A patch of helices crowded with charged and polar side chains is an awkward surface to bind. Water already solvates these groups well, so a binder must replace the hydrogen bonds it displaces, and with acids and bases side by side, a charge that attracts one residue may repel the next. The site considered here poses that problem. It lies on the exodeoxyribonuclease VII small subunit from Bradymonadales, and the binder is an antibody Fv, made of paired heavy-chain and light-chain variable domains.

Target sequence: MTTADKNTSEPNADEIRYTQAMEELESLLDEIDNDGVDLDELALKVERASKLITVCRDKIENTEMQVKAIIDGLESTQGDDG

Starting design: VH: QVQLQQSRAELARPGASVKMSCKASGYTFTKNDIQWVKQRPGQALEWIGYINPENGDTKNNQKFKDKATLTADKSSSTAYMQLSSLTSDDSAVYYCARFKLAMDYWGQGTTLTVSS VL: DIVLTQSPAILSVTPGDSVSLSCRASQSVRKDLHWYQQRSHESPRLLITYADLPHSGIPSRFSGNGSGTDFTLNINSVETEDFGMYFCQQDNSYPYTFGGGTKLEIK

Predicted starting complex, target first:
Amino acid sequence: MTTADKNTSEPNADEIRYTQAMEELESLLDEIDNDGVDLDELALKVERASKLITVCRDKIENTEMQVKAIIDGLESTQGDDG
Amino acid sequence: QVQLQQSRAELARPGASVKMSCKASGYTFTKNDIQWVKQRPGQALEWIGYINPENGDTKNNQKFKDKATLTADKSSSTAYMQLSSLTSDDSAVYYCARFKLAMDYWGQGTTLTVSS
Amino acid sequence: DIVLTQSPAILSVTPGDSVSLSCRASQSVRKDLHWYQQRSHESPRLLITYADLPHSGIPSRFSGNGSGTDFTLNINSVETEDFGMYFCQQDNSYPYTFGGGTKLEIK
């Protein structure tokens, strides 16, 4: 897989949001590991982590669709229709 | 504490240009894009564009492509927006905002008044 | 451009009432829909991102839901500090766009 000839190194909006959600998720998990937690506080952190995981998963799925479209485009220009 | 401090209100004549600033503090300036938003009195917000302070790359709403120029200075942690060829339609409050998942911190706004 | 239509334009309520504000997109924005509050003479404040993820420090009486084209901001038991304008915003597609807003005012 190559990204040769891209005119830009800027990530798309999905990639930016994925990275930011991952960073917040990692920070949240560190809080869980390093803090003494009671059950109510832990439950809130787990709920937020679950929502962040959903953000990450949604962005991964969209990225996979974009990659498939690029691959399909390349195969079409080479006369392949797999 | 994340803070975006915007420059003071501007009064300008039609046809002039103005350059307003947005100074960031409380986080690593180059880590997040700075968004710019226009609000005319009693109207909805309009997205102008953003700048990546790390490399200076910008994305502009096509509506503002020839109106607004976005720049950033890493050494002063300051983003700038220059508005050119001013008309009365440019009279508005202009906000800068940090992008982290969404526009999570906003400056206080800079009011621009363009009058004869 | 994706048009976000907010309704109602004005919502008059008494403190303690629970309300729902609507935002409808002209095409799917998935869940890339965010809610902001703007009190009189203040800058906007992020409330909800990604349709239903509260921003840090936002009171629990605010919640959001929706995906695709139809989104709702809920305010359970409105307090006096909640009066002001509420905007939705999408960043699913360029250009980013905002809704026209709902003004929440005291009855």

All structures and binding changes described here are computational predictions, not laboratory observations. Residues are numbered sequentially along each chain, not by an antibody scheme.

Round 1 puts tyrosine in place of heavy-chain Asn32, which sits in the binding loop CDR-H1 and only grazes target Gln20. The variant is predicted to bind about as well as the starting design. Tyrosine also just brushes Gln20, so the larger side chain apparently finds little new surface to cover. The starting design remains the running best.

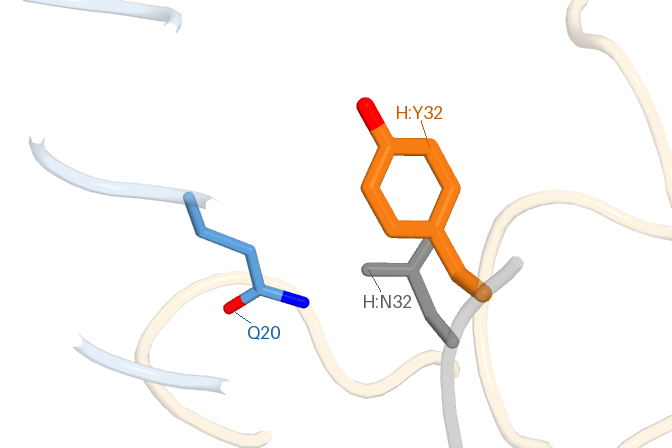
Tyrosine (orange) in place of heavy-chain Asn32 (gray), with target Gln20 in blue. Only one of the repeated predictions is pictured each time, with dashes for its possible hydrogen bonds; the text goes by what most predictions agree on, which may be fewer bonds.

Round 2 tries serine in place of light-chain Arg30, in CDR-L1. The arginine forms a salt bridge with target Asp14 and a hydrogen bond with target Asn62, while lying near the like charge of target Lys59. The mutation is computed to be unfavorable for binding and is dropped. The variant cannot be placed reliably on the target, but a short, neutral serine probably gives up more in attraction than it saves in repulsion.

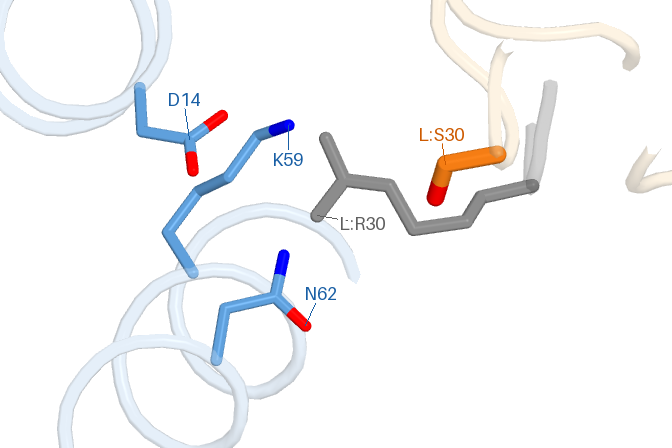
Serine in place of light-chain Arg30, with target Asp14, Lys59 and Asn62.

Round 3 puts lysine in place of heavy-chain Leu101, in CDR-H3. The leucine rests against target Gln20 and Ala21, with backbone hydrogen bonds to target Arg17 and Gln20. Computationally, this binder compares very unfavorably with the running best, and leucine stays. No dependable bound structure emerges. A plausible cause is that lysine brings a charge, which is costly to strip of water, into a spot suited to nonpolar packing.

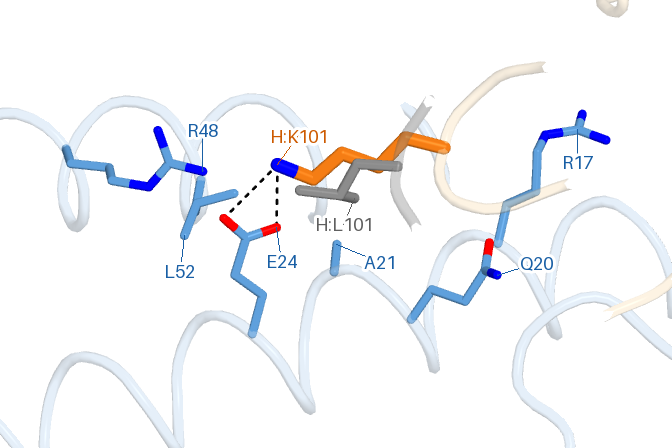
Lysine in place of heavy-chain Leu101, with target residues including Arg17, Gln20, Ala21 and Glu24.

Round 4 tests leucine in place of light-chain Arg30, the partner of target Asp14 and Asn62. The variant is predicted to bind worse than the running best and is set aside. Its placement is uncertain, but a leucine side chain can form neither a salt bridge nor a hydrogen bond. Taken with serine, this suggests that nonpolar bulk is no more able than a small hydroxyl to replace arginine's charged tip.

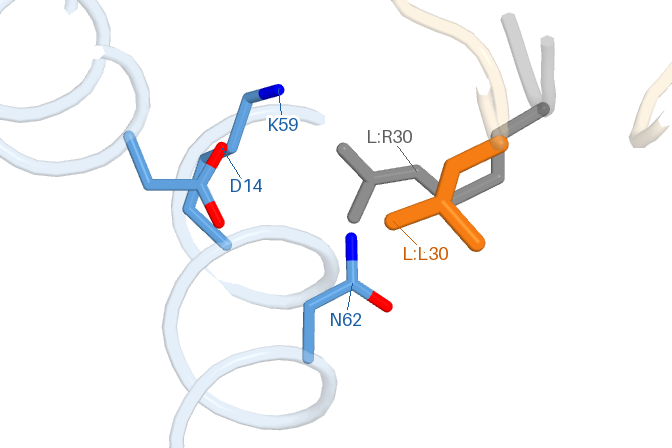
Leucine in place of light-chain Arg30, with target Asp14, Lys59 and Asn62.

Round 5 puts glutamine in place of light-chain Leu53, a CDR-L2 residue lying against target Arg48 and Lys51. The mutation is predicted to be strongly unfavorable and is not kept. The model offers no trustworthy contacts for the glutamine. Arginine and lysine carry their charges on long hydrocarbon stems, however, and leucine probably covers those stems better than a polar amide can.

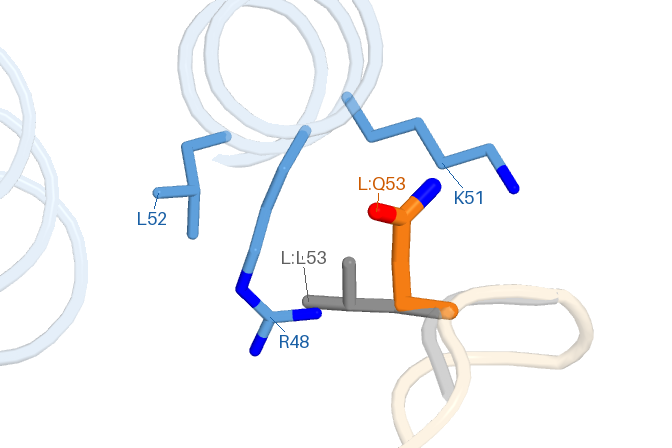
Glutamine in place of light-chain Leu53, overlaid on the earlier design's pose, with target Arg48, Lys51 and Leu52.

Round 6 tries leucine in place of heavy-chain Met103, a CDR-H3 residue with no persistent target contact. Computationally, this binder compares favorably with the running best and takes its place. Leucine makes no lasting contact either, so its contacts do not explain the gain. One possibility is that the less flexible side chain helps steady the loop.

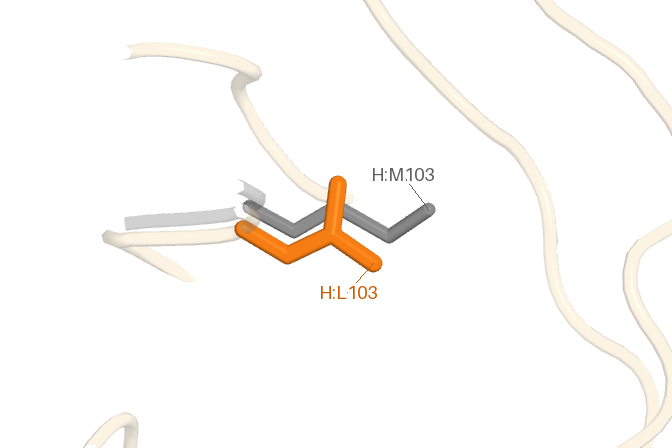
Leucine in place of heavy-chain Met103, with no target residue near enough to be drawn.

Round 7 puts glycine in place of light-chain Arg30. In the new running best, the arginine pairs with target Asp14 and both leans on and hydrogen-bonds to target Asn62, with the positive target residues Arg17 and Lys59 nearby. The variant is predicted to bind far worse, so arginine is retained. No reliable complex is found. Glycine removes the side-chain interactions altogether and may also loosen the loop.

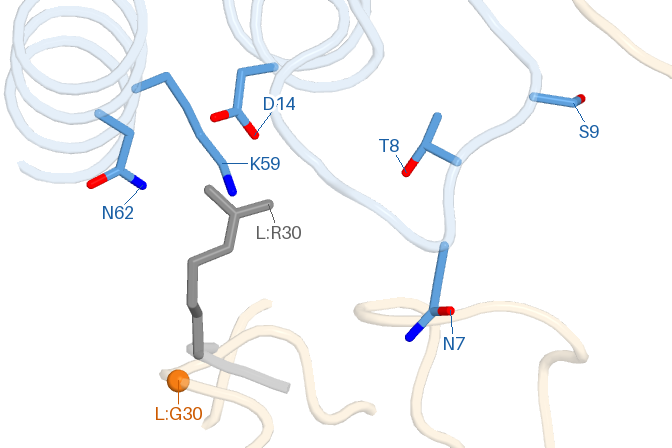
Glycine in place of light-chain Arg30, with target residues including Asp14, Lys59 and Asn62.

Round 8 tests valine in place of heavy-chain Leu101, which here sits against target Gln20 and Ala21 and has a backbone hydrogen bond to Gln20. The mutation is computed to be highly unfavorable and is discarded. Its bound geometry is unresolved, but the result suggests that being nonpolar is not enough. Valine is shorter and branches closer to the backbone, so it may miss the surface that leucine reaches.

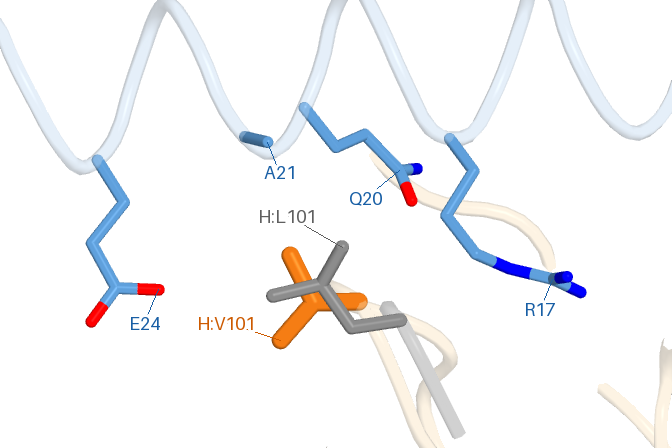
Valine in place of heavy-chain Leu101, with target Arg17, Gln20, Ala21 and Glu24.

Round 9 puts aspartate in place of light-chain Tyr94, a CDR-L3 residue resting on Glu10 in a loop of the target. Computationally, this binder performs comparably to the running best, which is left unchanged. The aspartate has no consistent target contact, and a hydrogen bond from light-chain Tyr96 to target Arg17 also disappears. Those contacts seem to contribute little on balance.

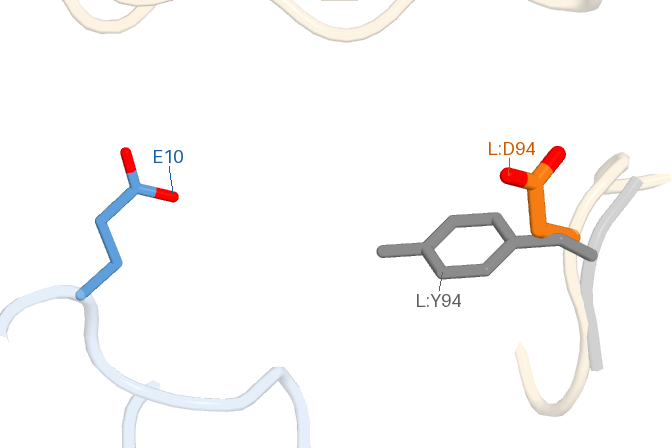
Aspartate in place of light-chain Tyr94, with target Glu10.

Round 10 tries tyrosine in place of heavy-chain Lys100, a CDR-H3 residue that only skims target Gln20. The variant is predicted to bind better and becomes the running best. Tyrosine lies against Gln20 and hydrogen-bonds to target Glu24, a double role that suits a flat ring tipped with a hydroxyl.

The binder also shifts on the target. Heavy-chain Phe99 trades packing against target Arg17 for target Ala13 and Ile16, and heavy-chain Leu101 regains its backbone hydrogen bond to Arg17. Target Lys59 loses both its salt bridge with light-chain Asp32 and its like-charge encounter with light-chain Arg30. The gain may therefore reflect this reseating as well as tyrosine's own contacts.

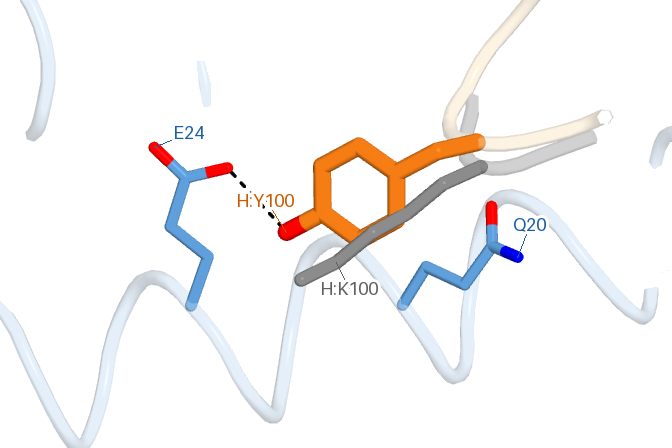
Tyrosine in place of heavy-chain Lys100, with target Gln20 and Glu24.

Round 11 puts histidine in place of light-chain Asp32, in CDR-L1. The aspartate forms a salt bridge with target Arg17 while sitting near the negative target Asp14. The mutation is predicted to be strongly unfavorable, and aspartate stays. Histidine nevertheless hydrogen-bonds to target Asp14, Arg17 and Asp58, and heavy-chain Phe99 meets Arg17 again. These contacts probably fail to repay the lost charge pairing, since histidine is mostly neutral. A longer list of contacts need not mean a better interface.

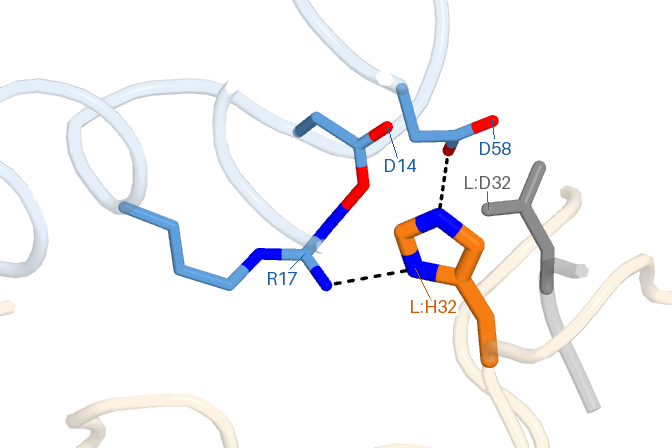
Histidine in place of light-chain Asp32, with target Asp14, Arg17 and Asp58.

Round 12 tests asparagine in place of heavy-chain Tyr100, which covers target Gln20 and hydrogen-bonds to target Glu24. Computationally, this binder compares unfavorably with the running best, so tyrosine is kept. Asparagine scarcely reaches Gln20, and the contacts that heavy-chain Phe99 and Leu101 gained in round 10 vanish. Target Lys59 returns to light-chain Arg30 and Asp32 and also meets light-chain Tyr50. Since asparagine and lysine give similar arrangements, the benefit of round 10 likely depends on having tyrosine, beyond simply removing a charge.

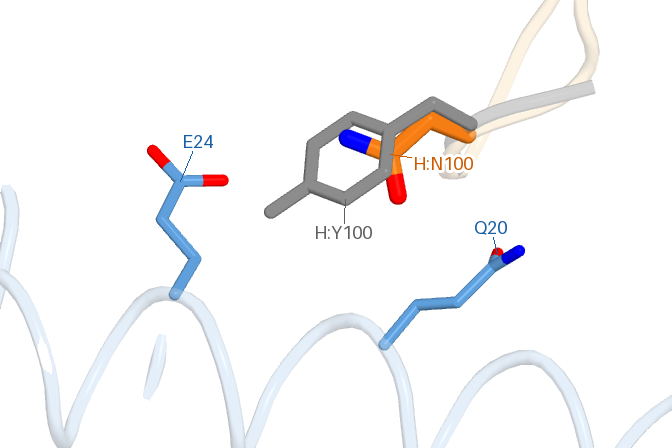
Asparagine in place of heavy-chain Tyr100, with target Gln20 and Glu24.

Round 13 puts glutamine in place of heavy-chain Leu101, now nestled against target Arg17, Gln20 and Ala21, with backbone hydrogen bonds to Arg17 and Gln20. The variant is predicted to bind far worse than the running best and is dropped. The model cannot settle on a placement. Glutamine has ample length and no charge, so its polarity or its shape is the likely mismatch.

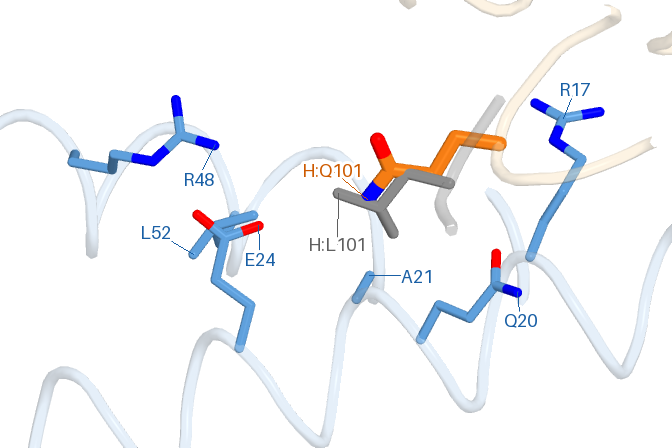
Glutamine in place of heavy-chain Leu101, with target residues including Arg17, Gln20, Ala21 and Leu52.

Round 14 again tries lysine in place of heavy-chain Leu101, this time with heavy-chain Tyr100 and Leu103 present and the leucine touching target Arg17, Gln20 and Ala21. The mutation is computed to be highly unfavorable and is not carried forward. Once more there is no credible bound structure. The preference for leucine seems to be local, since it survives the changes around it.

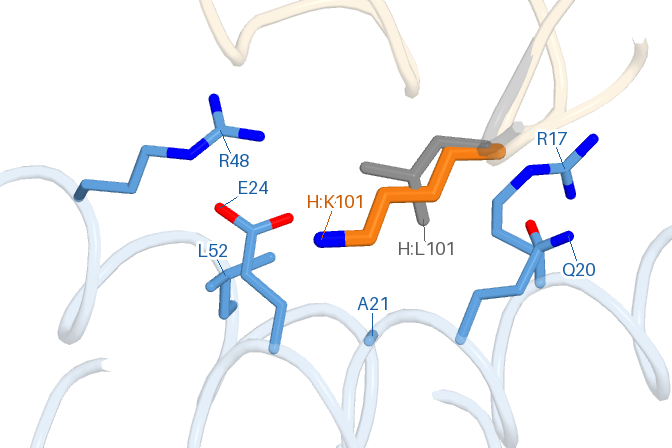
Lysine in place of heavy-chain Leu101, overlaid on the earlier design's pose, with target residues including Arg17, Gln20 and Ala21.

Round 15 puts aspartate in place of heavy-chain Asn55, a CDR-H2 residue without a stable target contact. Computationally, this binder is on a par with the running best, which stands. Aspartate finds no regular partner either, so the added charge is probably too peripheral to matter.

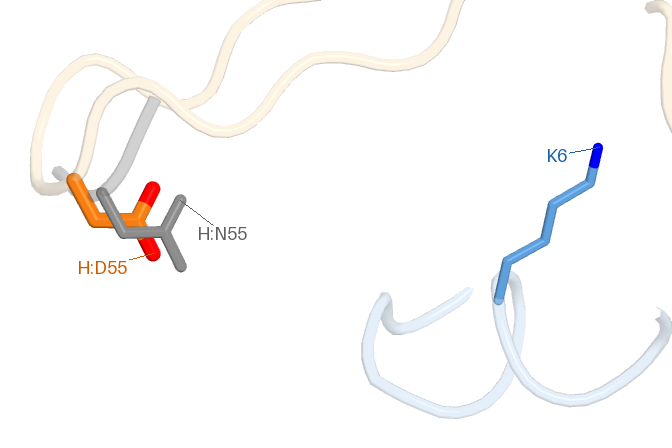
Aspartate in place of heavy-chain Asn55, with target Lys6.

The best design overall carries tyrosine in place of heavy-chain Lys100 and leucine in place of heavy-chain Met103. It is predicted to bind far better than the starting design, although confidence in its modelled interface is only moderate.

Final design: VH: QVQLQQSRAELARPGASVKMSCKASGYTFTKNDIQWVKQRPGQALEWIGYINPENGDTKNNQKFKDKATLTADKSSSTAYMQLSSLTSDDSAVYYCARFYLALDYWGQGTTLTVSS VL: DIVLTQSPAILSVTPGDSVSLSCRASQSVRKDLHWYQQRSHESPRLLITYADLPHSGIPSRFSGNGSGTDFTLNINSVETEDFGMYFCQQDNSYPYTFGGGTKLEIK

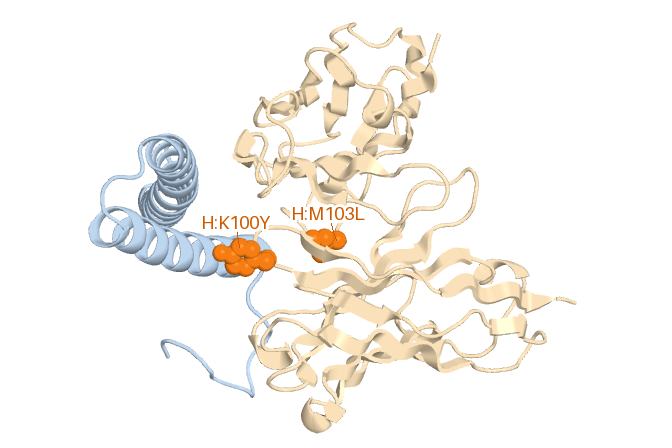
The whole final complex, with the target in pale blue, the binder in pale orange and the changed side chains, heavy-chain Tyr100 and Leu103, as orange spheres.

Against this target, the predictions favor a CDR-H3 that lays aromatic and nonpolar side chains along the target helix from Ala13 to Glu24. Heavy-chain Phe99, itself untested, covers target Ala13, Ile16 and Gln20. Heavy-chain position 100 does best with tyrosine, which spans target Gln20 and Glu24, and heavy-chain position 101 appears to need both the shape and the nonpolar character of leucine. Leucine is also preferred to methionine at heavy-chain position 103, perhaps indirectly.

The light-chain side supplies charge pairing, with Arg30 facing target Asp14, and Asp32, alongside the untested Asp91, facing target Arg17. Light-chain Leu53 adds nonpolar cover for target Arg48 and Lys51. The mutations tried at heavy-chain positions 32 and 55 and light-chain position 94 make little predicted difference. What the predictions warn against is neutralizing light-chain Arg30 or Asp32, even with a like charge nearby, shortening heavy-chain Tyr100 or Leu101, and putting a polar side chain where heavy-chain Leu101 or light-chain Leu53 meets the target.